A surface that mixes charged side chains, nonpolar groups and exposed backbone poses a chemical problem: a binder must bury the greasy parts while finding partners for the polar groups it takes out of water. Here that surface is mainly a helix and a strand of the target, translation initiation factor Sui1 from Verrucomicrobiota.

Target: MGHNPFGALSAAGLPSAPPSVTAPAPSAKGTAPVPVKNRGRVDIVRTTAGRGGKTVTLVRGFVGIGLPEKETLAKKMQKACGCGGTVKDGTIEIQGDKRDEVARILSEAGFRPVFAGG

Starting 68-residue minibinder: SDEEEDDLGGDEARERRRDYRKNIAMYRDMAREAAEKGEAGARLARNYRRWLREAQREYQEYLDRLRR

This is the structural model for those sequences.
């Protein structure tokens, strides 16, 4: 006697307090939803220079983001690519030719990725 | 012969044209992929399409400069 397979569900389904409070989105500017579609252009360059002939993908030209965010991006790229990488001098370096994967991650973060060399 | 046609400056120009075309293809493909996700990808698709138009305009301007 304590359970009702359907009656209560059809009545309220989600009784959790009516989140009418979710409606108070009067914060017109406080809810800036979208990272600017133009967070800036970043260049993706493939190079072998100075790396023993190994191919490296460089991401450079970041504007308006700090080191912590660059490190977060670099970690995501390393994980997605399954390869090593680092942040050096404001540039993200990813081992291998991973330009396509890097471009995808950058674009999802709101940067315009541009192949610029290689 | 010695006139190699300055294709060396042409090599750089050729690489730049390839980069423009690669970027355009990238944005076009990514826009299509994002749009296939329906509303879940609609914002990304709009970004990619905007970047596609920007890249096409940049490429055309570059080509116009080469013709001068």
């Amino acid at each position: 006697m304590g359970h009702n397979p359907f009656g209560a569900l059809s009545a309220a389904g989600l009784p959790s307090a009516p989140p009418s409070v979710t409606a108070p989105a009067p914060s017109a500017k406080g809810t800036a939803p979208v990272p600017v579609k133009n967070r800036g252009r970043v260049d993706i360059v493939r190079t072998t220079a100075g790396r023993g002939g190994k191919t490296v993908t460089l991401v450079r030209g970041f504007v308006g983001i700090g080191l912590p965010e660059k490190e977060t991006l670099a970690k995501k790229m390393q994980k997605a690519c399954g390869c090593g990488g680092t942040v050096k001098d404001g540039t993200i370096e990813i081992q291998g030719d991973k330009r396509d994967e890097v471009a995808r991650i950058l674009s999802e973060a709101g940067f315009r990725p541009v192949f610029a060399g290689g | 012969s010695d006139e190699e046609e300055d294709d060396l400056g042409g090599d750089e120009a050729r690489e730049r044209r390839r980069d423009y075309r690669k970027n355009i293809a990238m944005y076009r493909d990514m826009a299509r992929e994002a749009a296939e996700k329906g509303e879940a990808g609609a914002r990304l698709a709009r970004n990619y399409r905007r970047w596609l138009r920007e890249a096409q305009r940049e490429y055309q301007e570059y080509l116009d400069r080469l013709r001068r």

All structures and binding changes here are computed predictions, not laboratory measurements. Each trial alters the current lead, initially the starting design.

Problem 1. Do Lys22Ile and Met26Phe, in the binder's first helix, reduce its hold on the target?

Solution. No, the predicted hold becomes firmer, and this variant becomes the current lead. Ile22 lies against target Phe115, as lysine did. Position 26 also keeps Phe115, while trading target Pro113 for Ala103. Nonpolar bulk probably suits this patch, though neither swap can be credited alone.

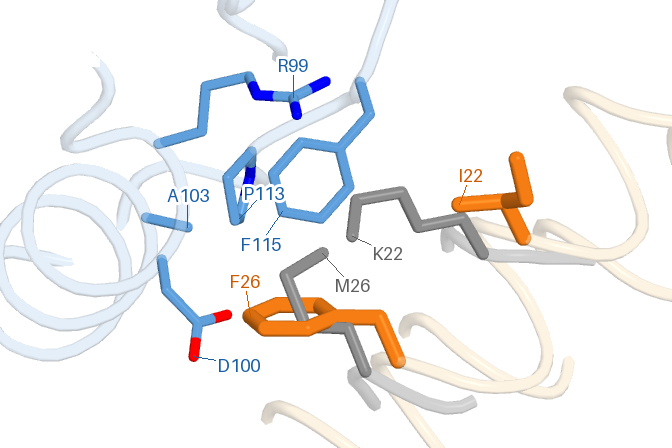
Lys22Ile and Met26Phe, with old side chains gray, new ones orange, and target residues including Ala103, Pro113 and Phe115 blue. Dashes in these pictures mark polar contacts in a single prediction; the discussion ignores those that don't recur across predictions.

Problem 2. Do Tyr27Phe and Leu44Ala, one in each helix, weaken or strengthen the grip?

Solution. They weaken the predicted grip and are dropped. Phe27 still touches target Arg112 and Pro113 but lacks tyrosine's hydrogen bonds to both. Ala44 loses leucine's contacts with target Ser107 and Glu108, and the binder shifts. Either loss could be responsible.

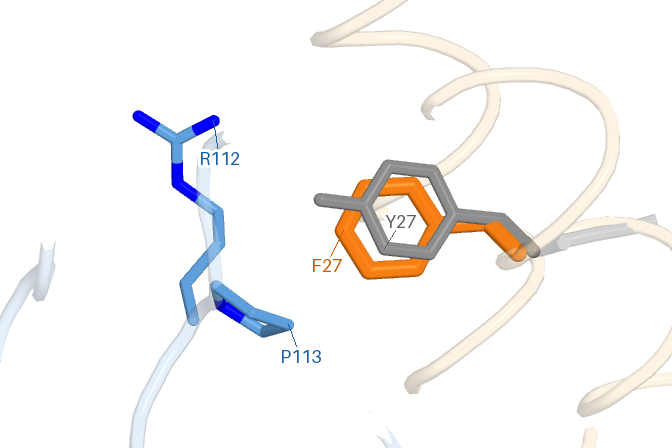
Tyr27Phe near target Arg112 and Pro113, with the old binder laid onto the new pose.

Problem 3. If built, would Arg43Ile, in the second helix, beat the current lead at binding?

Solution. Probably not; they are predicted to be about even, so arginine stays. Isoleucine reaches target Val34 and Val36, whereas arginine has no stable partner, yet the added contact brings no clear gain.

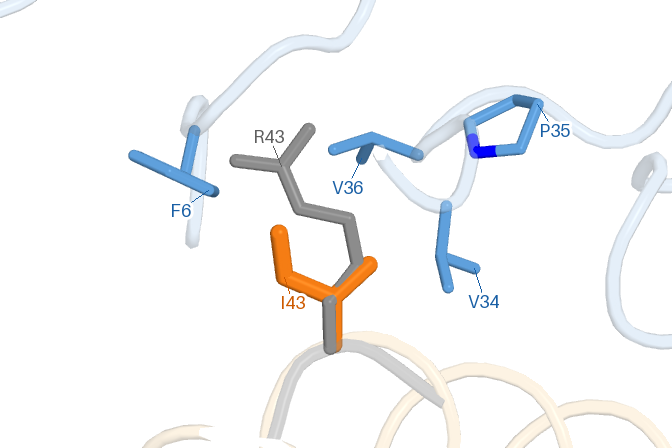
Arg43Ile with target Phe6, Val34, Pro35 and Val36.

Problem 4. Does Trp51Thr, in the second helix, reduce the hold?

Solution. Yes, the predicted hold drops sharply, so tryptophan stays. Its rings span target Ser107 and the stretch from Gly110 to Pro113. With threonine, probably too small to cover that surface, the binder cannot be placed reliably.

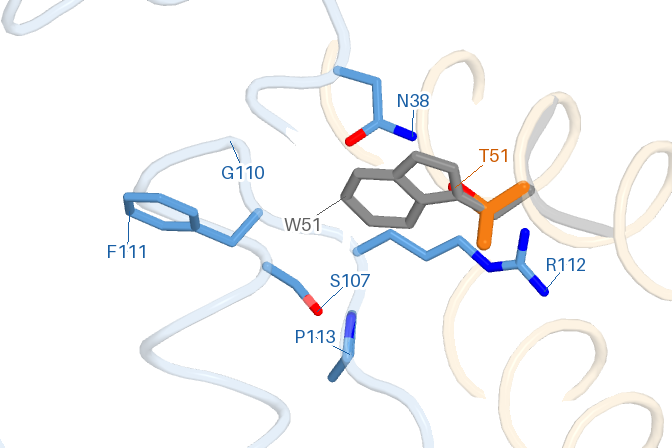
Trp51Thr laid onto the earlier pose, with target Ser107 and Gly110 through Pro113.

Problem 5. Does Tyr27Trp weaken or strengthen the grip?

Solution. It greatly weakens the predicted grip and is discarded. No convincing bound arrangement emerges. The larger ring system, lacking a hydroxyl, presumably cannot reproduce tyrosine's hydrogen bonds to target Arg112 and the Pro113 backbone.

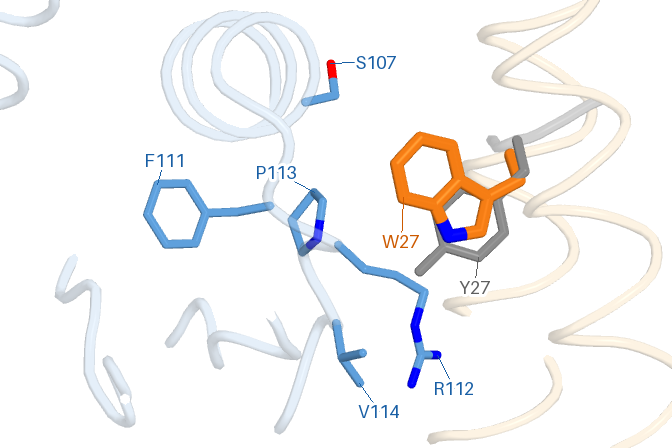
Tyr27Trp with target Ser107 and Phe111 through Val114.

Problem 6. Would a Phe26Trp variant outdo the current lead?

Solution. Most likely, yes; it is predicted to bind better and takes over. Trp26 keeps phenylalanine's contacts with target Ala103 and Phe115, adds Arg104 and Pro113, and hydrogen-bonds to Asp100. Indole seems to suit this mixed patch by offering both a broad face and an NH donor.

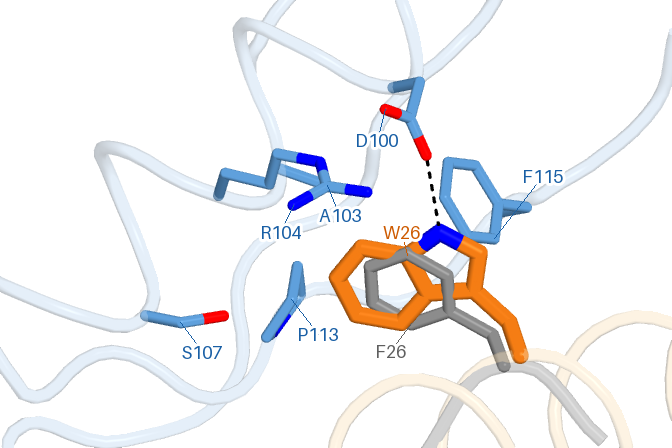
Phe26Trp with target Asp100, Ala103, Arg104, Pro113 and Phe115.

Problem 7. Do the first-helix swaps Asn23Glu and Glu33Arg loosen the hold?

Solution. Yes, the modelled hold is much reduced, and neither is kept. Glu23 retains asparagine's contacts and adds a salt bridge to target Arg112, but binder Tyr27 loses its hydrogen bond to that arginine. Arg33 forfeits the salt bridge to target Arg104 and may repel it. The two effects cannot be separated.

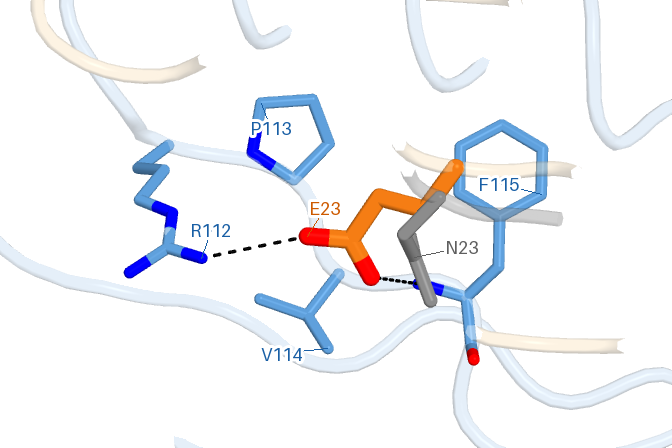
Asn23Glu with target Arg112 through Phe115.

Problem 8. Is the grip weaker or stronger with Tyr27Asp?

Solution. Far weaker, by prediction, so tyrosine remains. The binder finds no dependable placement. Aspartate could in principle pair with target Arg112, but it is probably too short to replace tyrosine's packing and backbone hydrogen bond at Pro113.

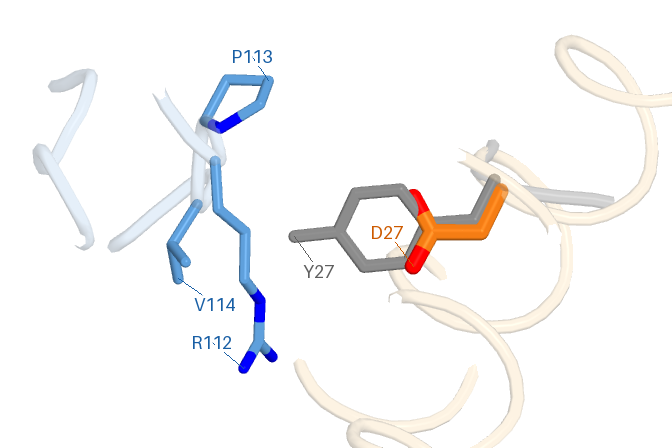
Tyr27Asp laid onto the earlier pose, with target Arg112, Pro113 and Val114.

Problem 9. Would Arg49Ala, in the second helix, bind better than the current lead?

Solution. Probably not; computed binding is about equal, and the swap is not adopted. Neither side chain steadily touches the target, which likely explains the indifference.

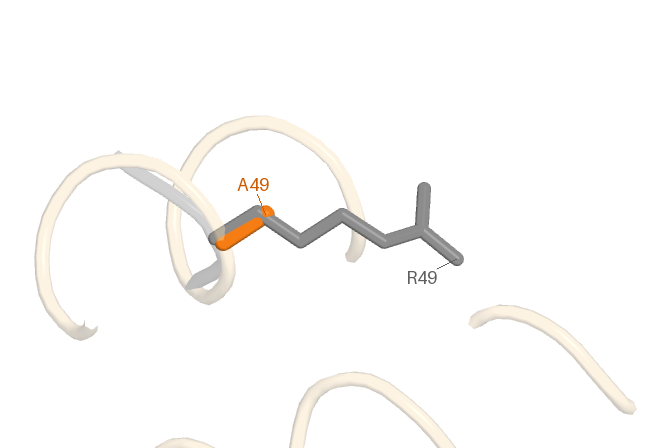
Arg49Ala, with no target residue near enough to draw.

Problem 10. Do the second-helix swaps Glu54Lys and Ala55Arg reduce the hold?

Solution. Yes, the predicted hold falls steeply, and both are dropped. In the current lead, Glu54 forms a salt bridge with target Arg112, which Ala55 only grazes. The variant has no trustworthy bound structure, plausibly because it brings positive charges beside that arginine.

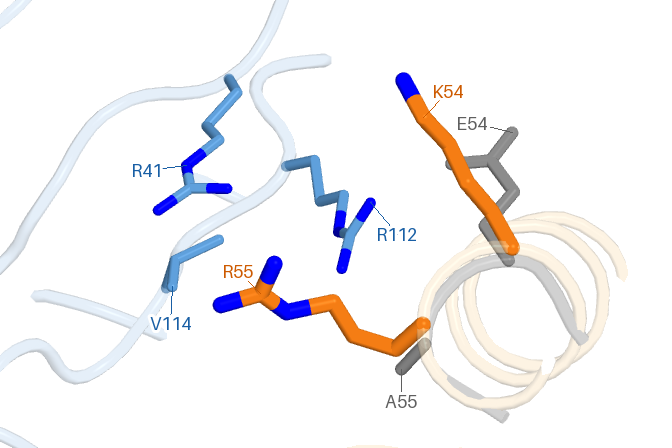
Glu54Lys and Ala55Arg laid onto the earlier pose, with target Arg41, Arg112 and Val114.

Problem 11. Does Asn23Ser weaken or strengthen the grip?

Solution. It weakens the modelled grip, so asparagine stays. Serine preserves the hydrogen bond to the backbone of target Phe115 but loses the packing against Val114 and Phe115. The bond alone seems insufficient, even though binder Asp19 and Ile22 gain contacts nearby.

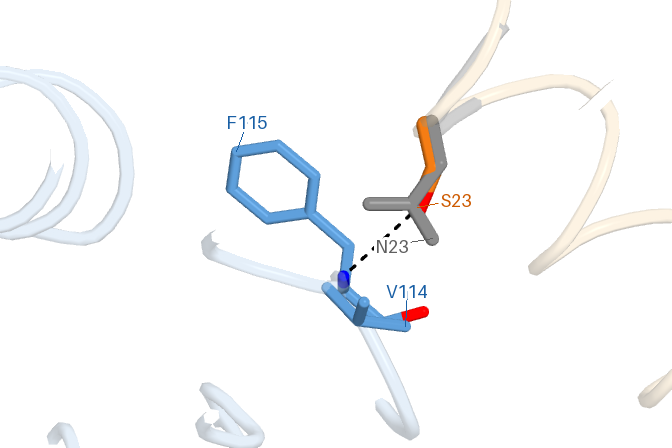
Asn23Ser with target Val114 and Phe115.

Problem 12. If Tyr27His and Trp51Glu were combined, would the variant beat the current lead?

Solution. Probably not; it is predicted to fall far short and is set aside. Both original rings rest on target Pro113, and without them the binder's position is uncertain. Lost aromatic packing is a likely cause, but this trial cannot apportion it.

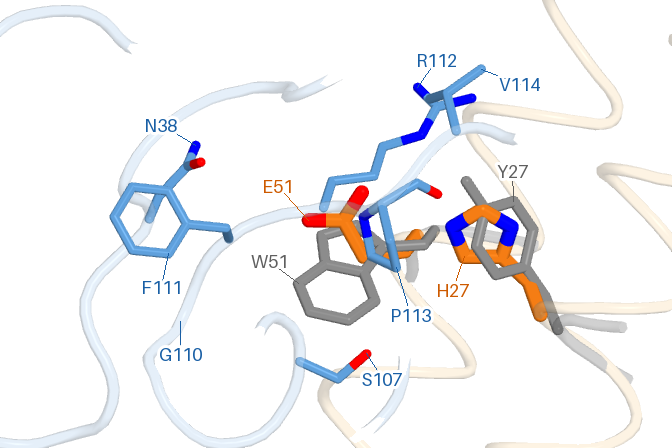
Tyr27His and Trp51Glu laid onto the earlier pose, with target Ser107 and Gly110 through Val114.

Problem 13. Do Met30Gln, in the first helix, and Leu44Glu lessen the hold?

Solution. Yes, the computed hold is reduced, and neither is retained. Methionine lies against target Arg104, whereas glutamine merely brushes it and Asp100. Glu44 gives up leucine's contacts with target Ser107 and Glu108, perhaps repelled by the latter. Together, they suggest that this target helix prefers nonpolar cover here.

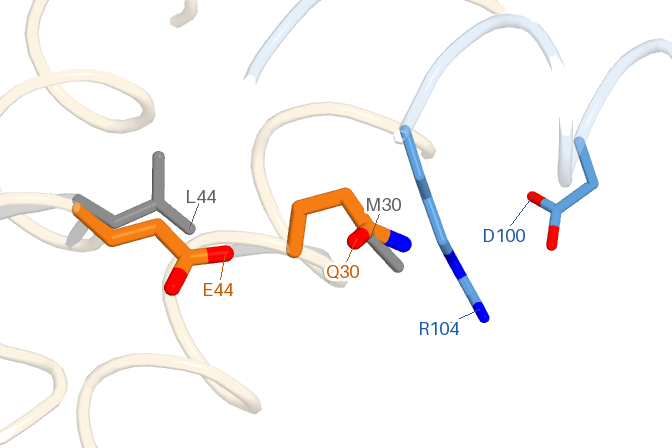
Met30Gln and Leu44Glu with target Asp100 and Arg104.

Problem 14. Does Trp51Glu alone weaken or strengthen the grip?

Solution. It severely weakens the predicted grip and is rejected. As with threonine, no reliable complex emerges. A charge complementary to target Arg112 apparently cannot replace tryptophan's broad contact surface.

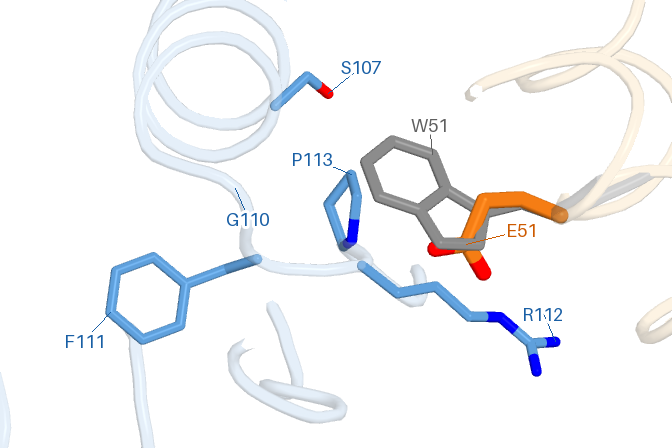
Trp51Glu laid onto the earlier pose, with target Ser107 and Gly110 through Pro113.

Problem 15. Would Trp51Phe with Glu54Gln surpass the current lead?

Solution. Probably not; its predicted binding falls short, so the lead is unchanged. Phe51 keeps target Phe111, Arg112 and Pro113 but misses Ser107 and Gly110. Gln54 touches Arg112 without a salt bridge, the binder shifts, and its Tyr48 loses a hydrogen bond to target Ser107. The smaller ring seems to do part of tryptophan's job, though either swap could explain the shortfall.

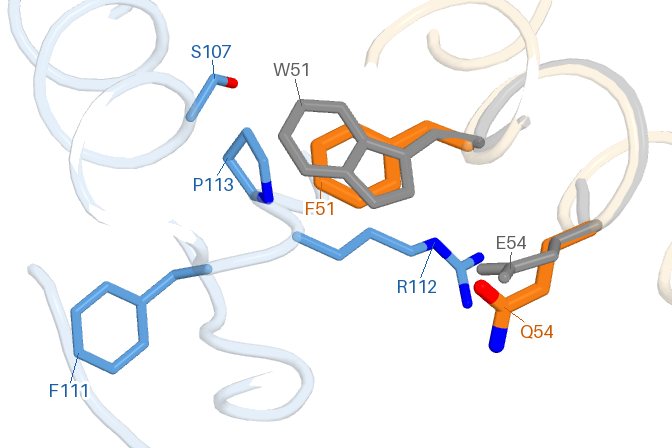
Trp51Phe and Glu54Gln with target Ser107, Phe111, Arg112 and Pro113.

Problem 16. Does Asp19Phe, in the first helix, reduce the hold?

Solution. No, the predicted hold becomes firmer, and the swap is kept. Aspartate's hydrogen bond to the backbone of target Gly117 gives way to packing against Phe115, Ala116 and Gly117, and binder Ile22 also meets Phe115. The buried nonpolar surface probably outweighs the lost bond.

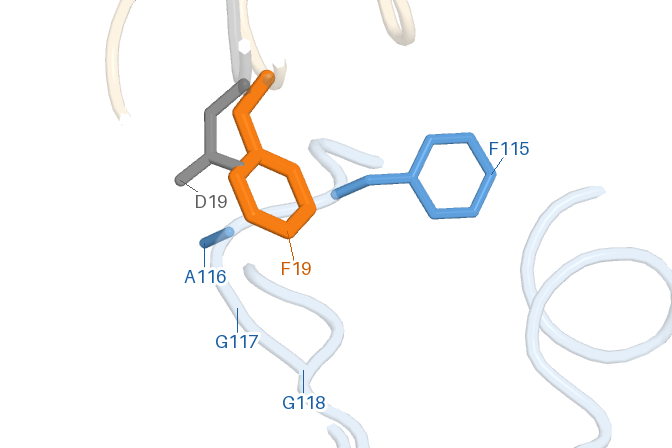
Asp19Phe with target Phe115 through Gly118.

The best design overall carries Asp19Phe, Lys22Ile and Met26Trp, and is predicted to bind far better than the start.

Final sequence: SDEEEDDLGGDEARERRRFYRINIAWYRDMAREAAEKGEAGARLARNYRRWLREAQREYQEYLDRLRR

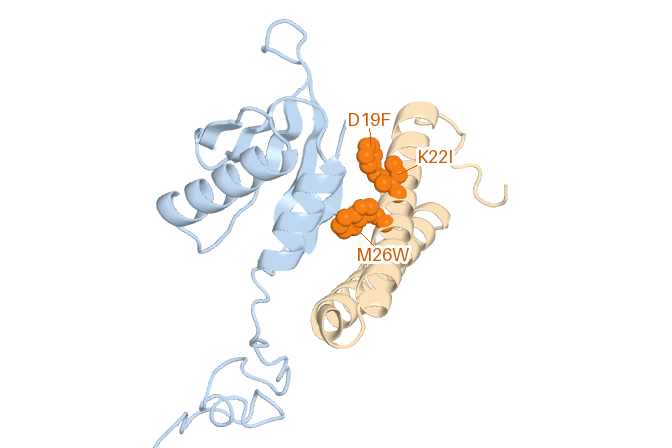
The final complex, with the target pale blue, the binder pale orange and side chains that differ from the start as orange spheres.

Against this target, the predictions favor nonpolar bulk around its Phe115, supplied by binder Phe19, Ile22 and Trp26, the last also bonding to target Asp100. At the center, they favor binder Trp51 for broad packing, with Tyr27 and Asn23 both packing on the target strand and hydrogen-bonding to its backbone.

The favored design also covers the target helix with Met30, Leu44 and Tyr48, and sets acids opposite the target's arginines: Glu33 for Arg104, and Glu54 and Glu58 for Arg112. None of these is tested alone. The predictions argue against replacing Tyr27 or Trp51, shortening Asn23, making positions 30 and 44 both polar, or facing those arginines with positive charge.